Student: The target is a bacterial DNA polymerase beta domain protein region.

Target sequence: MNLPELTPAQKRLVEELCRRHFVRRLALFGSFARGEGREGSDVDLLVSFLEDREPGLLGLMALQEDLGEAFGRTVDLHTPEDLSRFFRDRVVREAVDLLGLVLR

Starting minibinder: SRKVVSIQELIELAKELLASESSEEFERILEEKNREWAGSFLGTEVAREAGRVLARALKKAKVAGAEERKRILRQLIKDLKAYREEERRLAQ

A model of the two together, with the target as the first chain:
Amino acid sequence: MNLPELTPAQKRLVEELCRRHFVRRLALFGSFARGEGREGSDVDLLVSFLEDREPGLLGLMALQEDLGEAFGRTVDLHTPEDLSRFFRDRVVREAVDLLGLVLR
Amino acid sequence: SRKVVSIQELIELAKELLASESSEEFERILEEKNREWAGSFLGTEVAREAGRVLARALKKAKVAGAEERKRILRQLIKDLKAYREEERRLAQ
């Protein structure tokens, strides 16, 4: 299955979280991006931040938890550097941008 | 290269937070650790799950009164120790 479309309220919450945390890109990958997700599947998200705004580990974990609440599903949040070198370039290229966020 | 943060290091943070004497000290500890762990990551699936439990506990602890915060942090330490044991078991 594809990821269910976020409600307008969920979109606003995600956008506010992204603004607050200086997110440059938030994108879907993994099973939901391929239309292979299941009702219990985690939401795999790729995140990048504005230059010099990358959070530390605790900040990233907090954002992951908050996004999970907004999606109503467990979120597995990754930066490009967290991904296996084997898959990294493909995932970054093929991830599906959420809510059209392109912030600079 | 990037620093791997262990579950033991998560336990030590929780203990330091539990020992804090004020909300101001609690927040200062978190801010300092976040800077120390800039660019760091959790290296195993078990450690990542421990990180989720930590994040949920800290969110609650930030808005809790002093006694409830201590209770949350004590339970967090117990939970993190269980994750550490699981990670050790899987590494055998």
């Amino acid at each position: 299955m594809n990821l269910p479309e976020l409600t307008p309220a969920q979109k606003r919450l995600v956008e506010e979280l992204c603004r607050r945390h200086f997110v440059r890109r938030l994108a879907l990958f993994g099973s939901f991006a391929r239309g292979e997700g299941r009702e219990g599947s985690d939401v795999d998200l790729l995140v990048s931040f504005l230059e010099d705004r990358e959070p530390g580990l605790l900040g990233l974990m907090a954002l992951q938890e908050d996004l999970g609440e907004a999606f109503g599903r467990t979120v597995d949040l990754h930066t490009p550097e967290d991904l296996s070198r084997f898959f990294r370039d493909r995932v970054v290229r093929e991830a599906v941008d959420l809510l059209g966020l392109v912030l600079r | 290269s990037r620093k791997v943060v262990s579950i033991q290091e998560l336990i030590e943070l929780a203990k330091e937070l539990l020992a804090s004497e004020s909300s101001e000290e609690f927040e200062r500890i978190l801010e300092e650790k976040n800077r120390e762990w800039a660019g760091s990551f959790l290296g195993t699936e078990v450690a990542r799950e421990a990180g989720r439990v930590l994040a949920r506990a800290l969110k609650k602890a930030k808005v809790a009164g002093a006694e409830e915060r201590k209770r949350i942090l004590r339970q967090l330490i117990k939970d993190l120790k269980a994750y550490r044991e699981e990670e050790r078991r899987l590494a055998q």

Tutor: Every structure and outcome here is computed, and none has been confirmed by experiment.

Student: How does V5L change binding to the target?

Tutor: It sharply erodes predicted binding. The binder's Val5 sits in a loop against target Leu57, and with leucine there, no reliable bound arrangement emerges. Both side chains are hydrophobic, so size or shape is the likely problem.

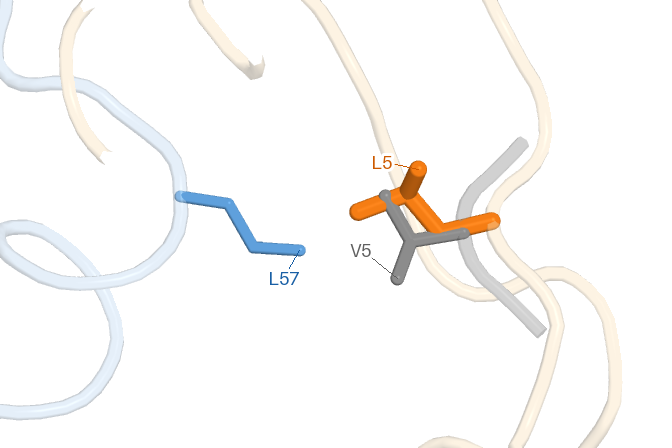
V5L beside target Leu57, with the old side chain gray, the new one orange and the target blue. Throughout, dashed lines are the polar contacts of just the one model drawn; only those that persist from model to model count as bonds in the text.

Student: Is the L10M mutant's binding stronger or weaker?

Tutor: Weaker, as modelled. Neither residue at this first-helix position keeps steady contact with the target. Yet binder Arg2 stops packing against target Glu81, and binder Trp37 loses its backbone hydrogen bond to target Leu57, suggesting an indirect shift.

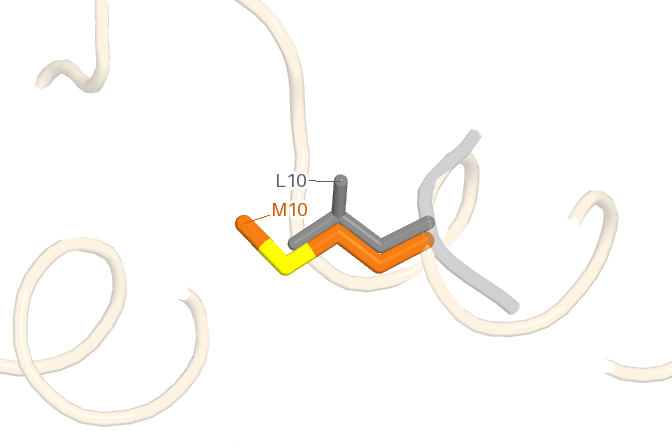
L10M, with no target residue near enough to draw.

Student: True or false: R2K would boost affinity.

Tutor: False; predicted affinity stays about level. In its binder loop, Arg2 rests against target Glu81, hydrogen-bonds to that residue's backbone and forms a salt bridge with target Asp82. Lysine retains only the packing, which, perhaps with its positive charge, seems sufficient. The substitution is not kept.

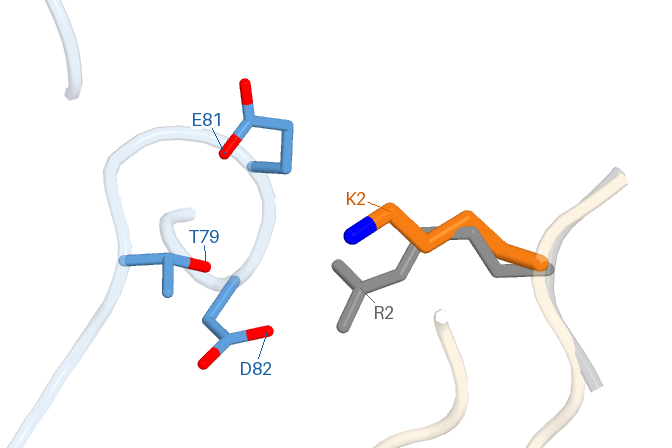
R2K with target Thr79, Glu81 and Asp82.

Student: Is binding impaired by L54E?

Tutor: Yes, severely, in the prediction. Leu54, in the binder's third helix, only grazes target Leu58 and Met61. Glutamate packs against Met61, but placing a charge in such oily surroundings is probably costly.

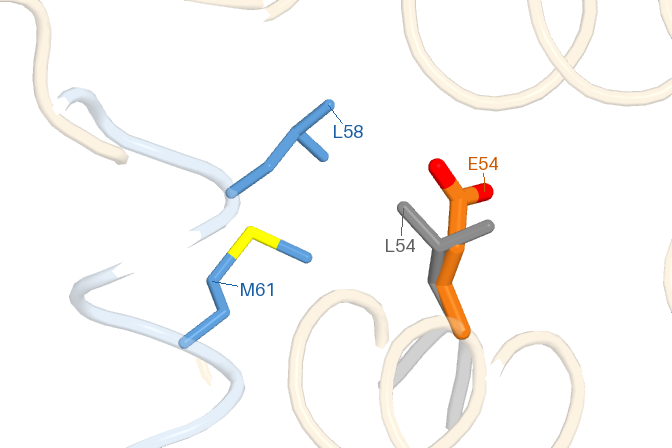
L54E with target Leu58 and Met61.

Student: Do V5D and L42E together loosen the binder's hold?

Tutor: Yes, the expected hold is greatly reduced. Binder loop residues Val5 and Leu42 both lie against target Leu57, and the mutant has no dependable placement. Carboxylates are poor partners for leucine, though this pair cannot apportion the blame.

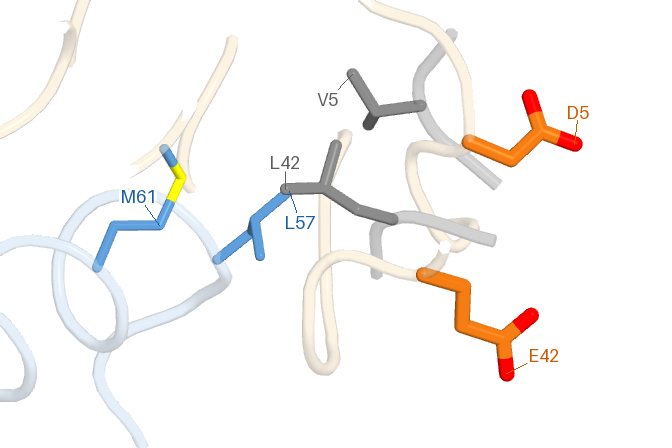
V5D and L42E with target Leu57 and Met61.

Student: Does the L42Y mutant show enhanced affinity over the incumbent?

Tutor: No, computed affinity is much diminished. The binder's Leu42 fits against target Leu57, whereas tyrosine yields no convincing complex. Its larger, hydroxyl-tipped ring may not suit the space.

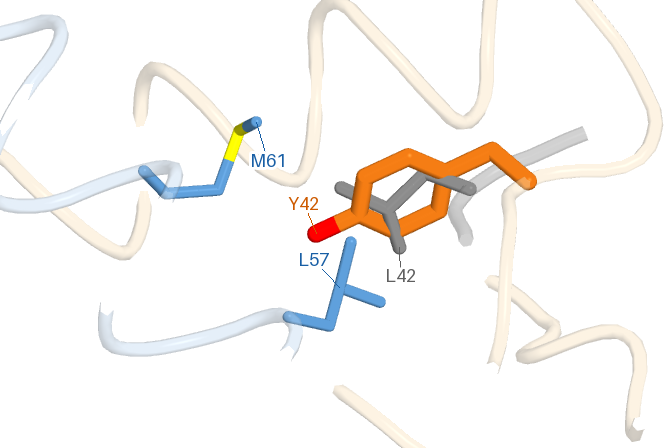
L42Y with target Leu57 and Met61.

Student: What do N34V and R52N together do to binding?

Tutor: They erode predicted binding heavily. Asn34, in the binder's second helix, hydrogen-bonds to the target backbone at Leu58 and Gly59. Binder Arg52, in the third, touches target Thr74, bonds to Val75's backbone and pairs with Asp76. The mutant cannot be placed reliably. Valine's side chain cannot hydrogen-bond, and asparagine lacks arginine's reach and charge, so either could be responsible.

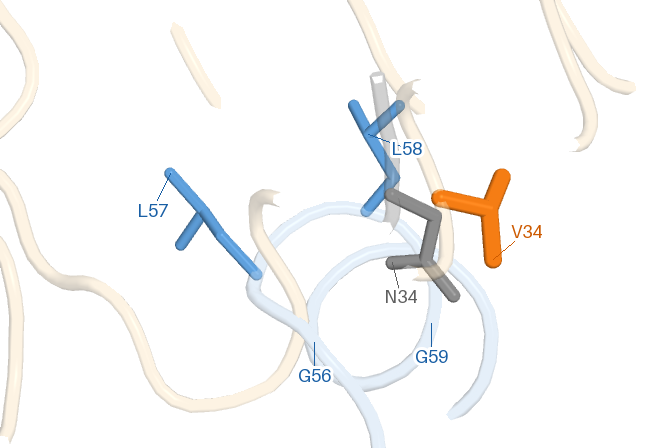
N34V, laid onto the earlier design's pose, with target Gly56, Leu57, Leu58 and Gly59.

Student: Stronger or weaker with G51I?

Tutor: Far weaker, by prediction. Gly51 in the binder's third helix just brushes target Met61, and isoleucine leaves the docking uncertain. There may be no room for a branched side chain.

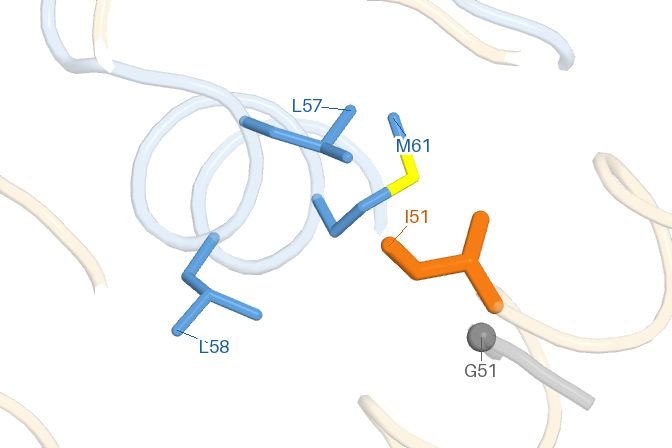
G51I with target Leu57, Leu58 and Met61.

Student: True or false: V5I with R56W would raise affinity.

Tutor: False; modelled affinity falls steeply. Binder Val5 meets target Leu57, while Arg56, on the binder's third helix, forms a salt bridge with target Glu65. The mutant has no clear binding position. Tryptophan removes the charge and isoleucine adds bulk, but their effects are not separated.

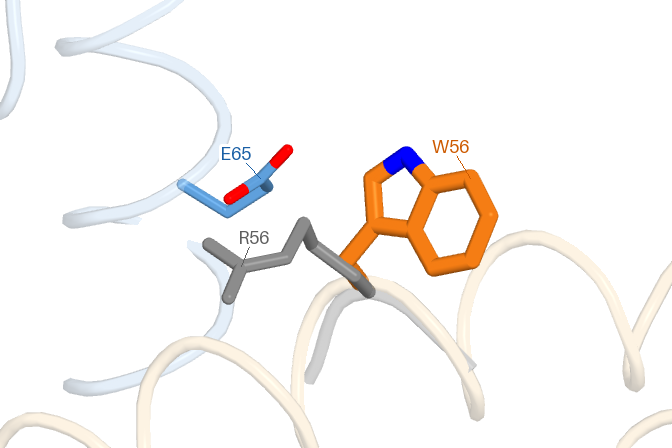
R56W with target Glu65.

Student: Does R48N impair binding?

Tutor: Yes, predicted binding suffers badly. From the binder's third helix, Arg48 pairs with target Asp76 and hydrogen-bonds to the backbone of target Leu77. Asparagine makes no lasting contact, probably being too short to reach that strand. Binder Trp37 also loses its backbone bond to target Leu57.

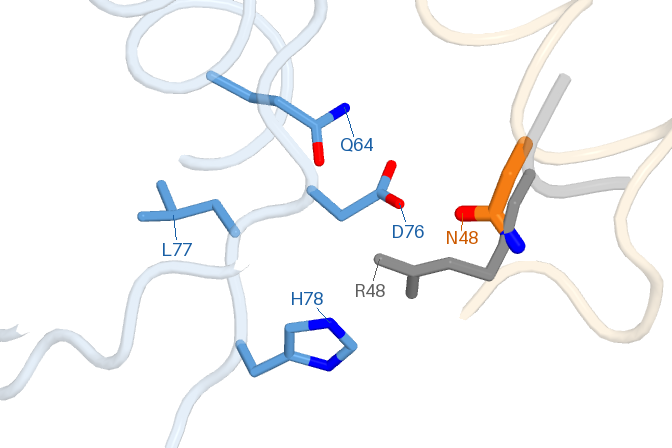
R48N with target Gln64, Asp76, Leu77 and His78.

Student: Does R2V reduce how well the binder holds on?

Tutor: Yes, the computed hold is reduced. Valine loses binder Arg2's contacts with target Glu81 and Asp82. Since lysine is tolerated, this acidic patch seems to prefer a long, positive side chain.

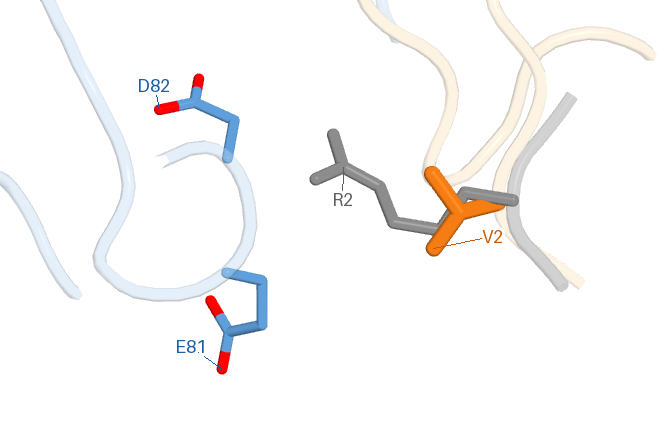
R2V with target Glu81 and Asp82.

Student: Does S40A enhance affinity over the incumbent?

Tutor: Yes, predicted affinity is enhanced. Ser40, in a binder loop, hardly meets target Leu57, while alanine packs against it. Dropping the hydroxyl plausibly suits that hydrophobic neighbor. This mutant replaces the starting design as the incumbent.

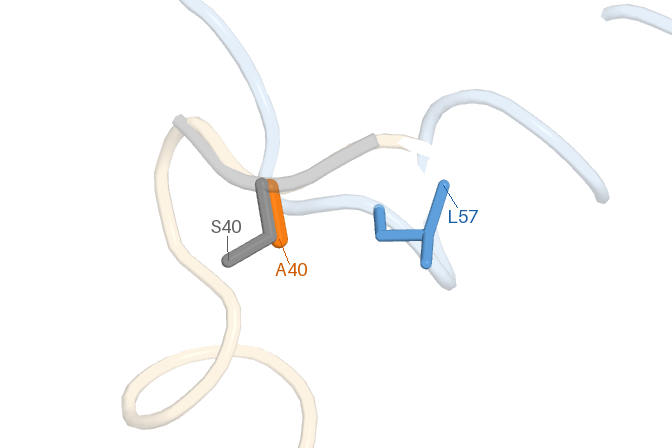
S40A with target Leu57.

Student: How does R71A change binding?

Tutor: It leaves modelled binding about as is. Neither arginine nor alanine at this position in the binder's fourth helix steadily engages the target. The incumbent keeps Arg71.

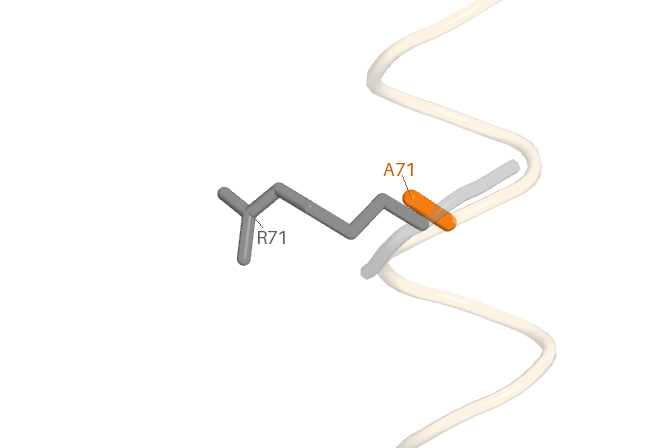
R71A, with no target residue near enough to draw.

Student: Is binding stronger or weaker with V5M plus R56E?

Tutor: Much weaker, as predicted. Binder Val5's packing against target Leu57 and Arg56's salt bridge to target Glu65 give way to an uncertain complex. Glutamate could repel Glu65, and methionine could crowd Leu57; neither is tested alone.

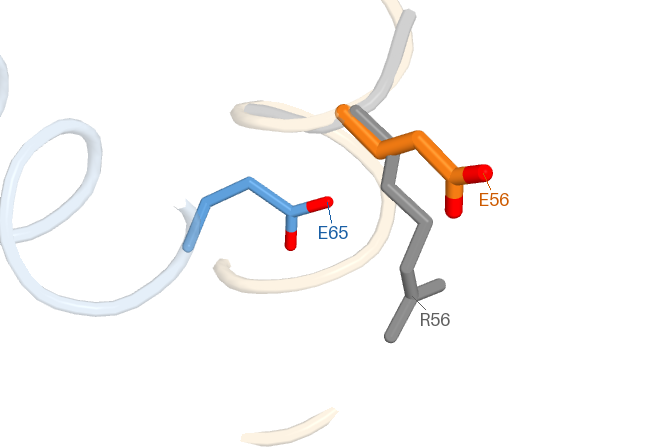
R56E with target Glu65.

Student: True or false: L30I with L54V would boost affinity.

Tutor: True, expected affinity goes up. At position 30, in the binder's second helix, isoleucine skims target Leu58 just as leucine does. Binder Val54 packs against target Met61, which Leu54 only grazes, and binder Asn34 gains a hydrogen bond to target Leu57's backbone. Glutamate at 54 also reaches Met61, so that contact alone is not enough, and staying nonpolar probably matters. Neither substitution can be credited separately, and both join S40A in the incumbent.

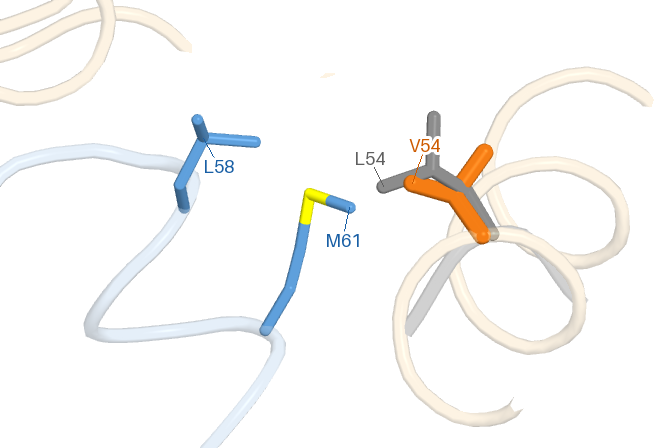
L54V with target Leu58 and Met61.

Student: Is binding impaired by L42A?

Tutor: Yes, greatly, in the prediction. Alanine removes most of the binder side chain that meets target Leu57, and no trustworthy complex results. With tyrosine also faring poorly, the site appears to need something close to leucine in size and shape.

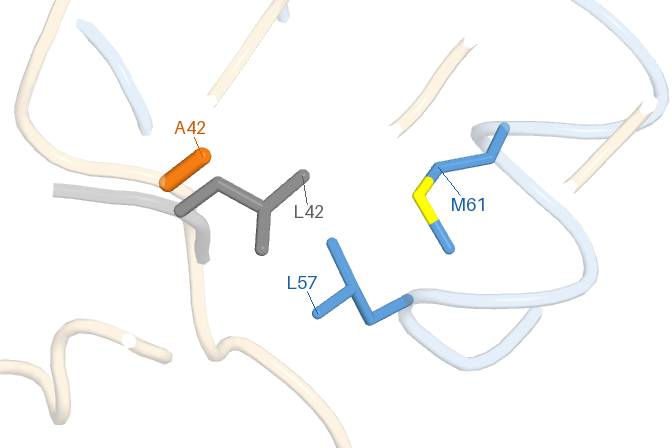
L42A with target Leu57 and Met61.

Student: Do R2N and R48Y together reduce the binder's hold?

Tutor: Yes, the predicted hold drops sharply. Binder Asn2 loses the contacts with target Glu81 and Asp82. Binder Tyr48 gives up the salt bridge to target Asp76 and only brushes Gln64, Leu77, His78 and Asp82. Binder Phe41 gains packing against target Asp82, apparently too little to replace the arginines.

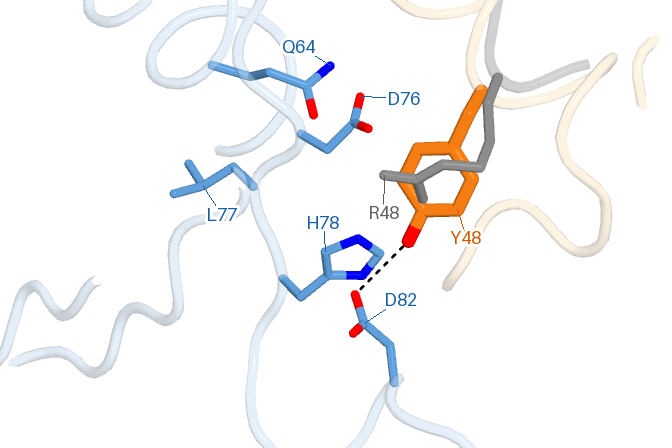
R48Y with target Gln64, Asp76, Leu77, His78 and Asp82.

Student: Which design is best overall?

Tutor: The one carrying L30I, S40A and L54V. Its predicted binding is far better than the starting design's, and its interface is modelled with confidence.

Final sequence: SRKVVSIQELIELAKELLASESSEEFERIIEEKNREWAGAFLGTEVAREAGRVVARALKKAKVAGAEERKRILRQLIKDLKAYREEERRLAQ

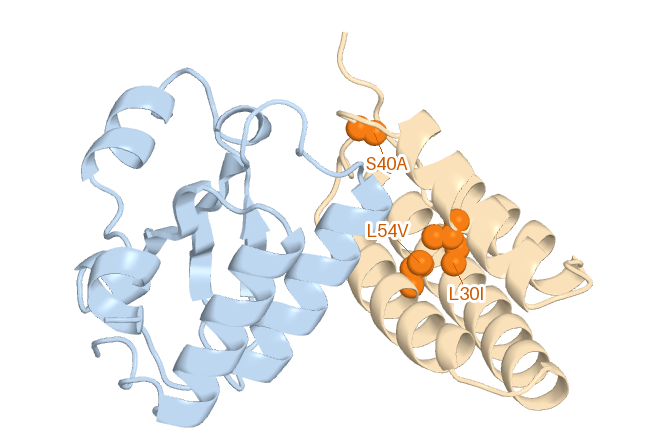
The final complex, with the target pale blue, the binder pale orange and the side chains changed by L30I, S40A and L54V as orange spheres.

Student: What does this target want from a binder?

Tutor: The predictions favor closely fitted nonpolar side chains around target Leu57, Leu58 and Met61. Binder Val5, Trp37, Ala40 and Leu42 surround Leu57; binder Leu13, Lys33 and Trp37 cover Leu58; and binder Val54 and Ala55 meet Met61. Within this patch, binder Asn34 hydrogen-bonds to the target backbone from Gly56 to Gly59, and Trp37 adds a backbone bond.

They also favor long, positive side chains facing the target's acidic residues: binder Arg2 to Asp82, Arg48 and Arg52 to Asp76, Arg56 to Glu65, and Lys59 to Asp66 and Glu69. Lysine serves about equally well at binder position 2.

On the binder, they argue against enlarging Val5 or Gly51, making Leu42 much larger or smaller, putting acids in the hydrophobic patch, or trading interface arginines for short, neutral residues. Even Leu10, with no steady target contact, is preferred over methionine.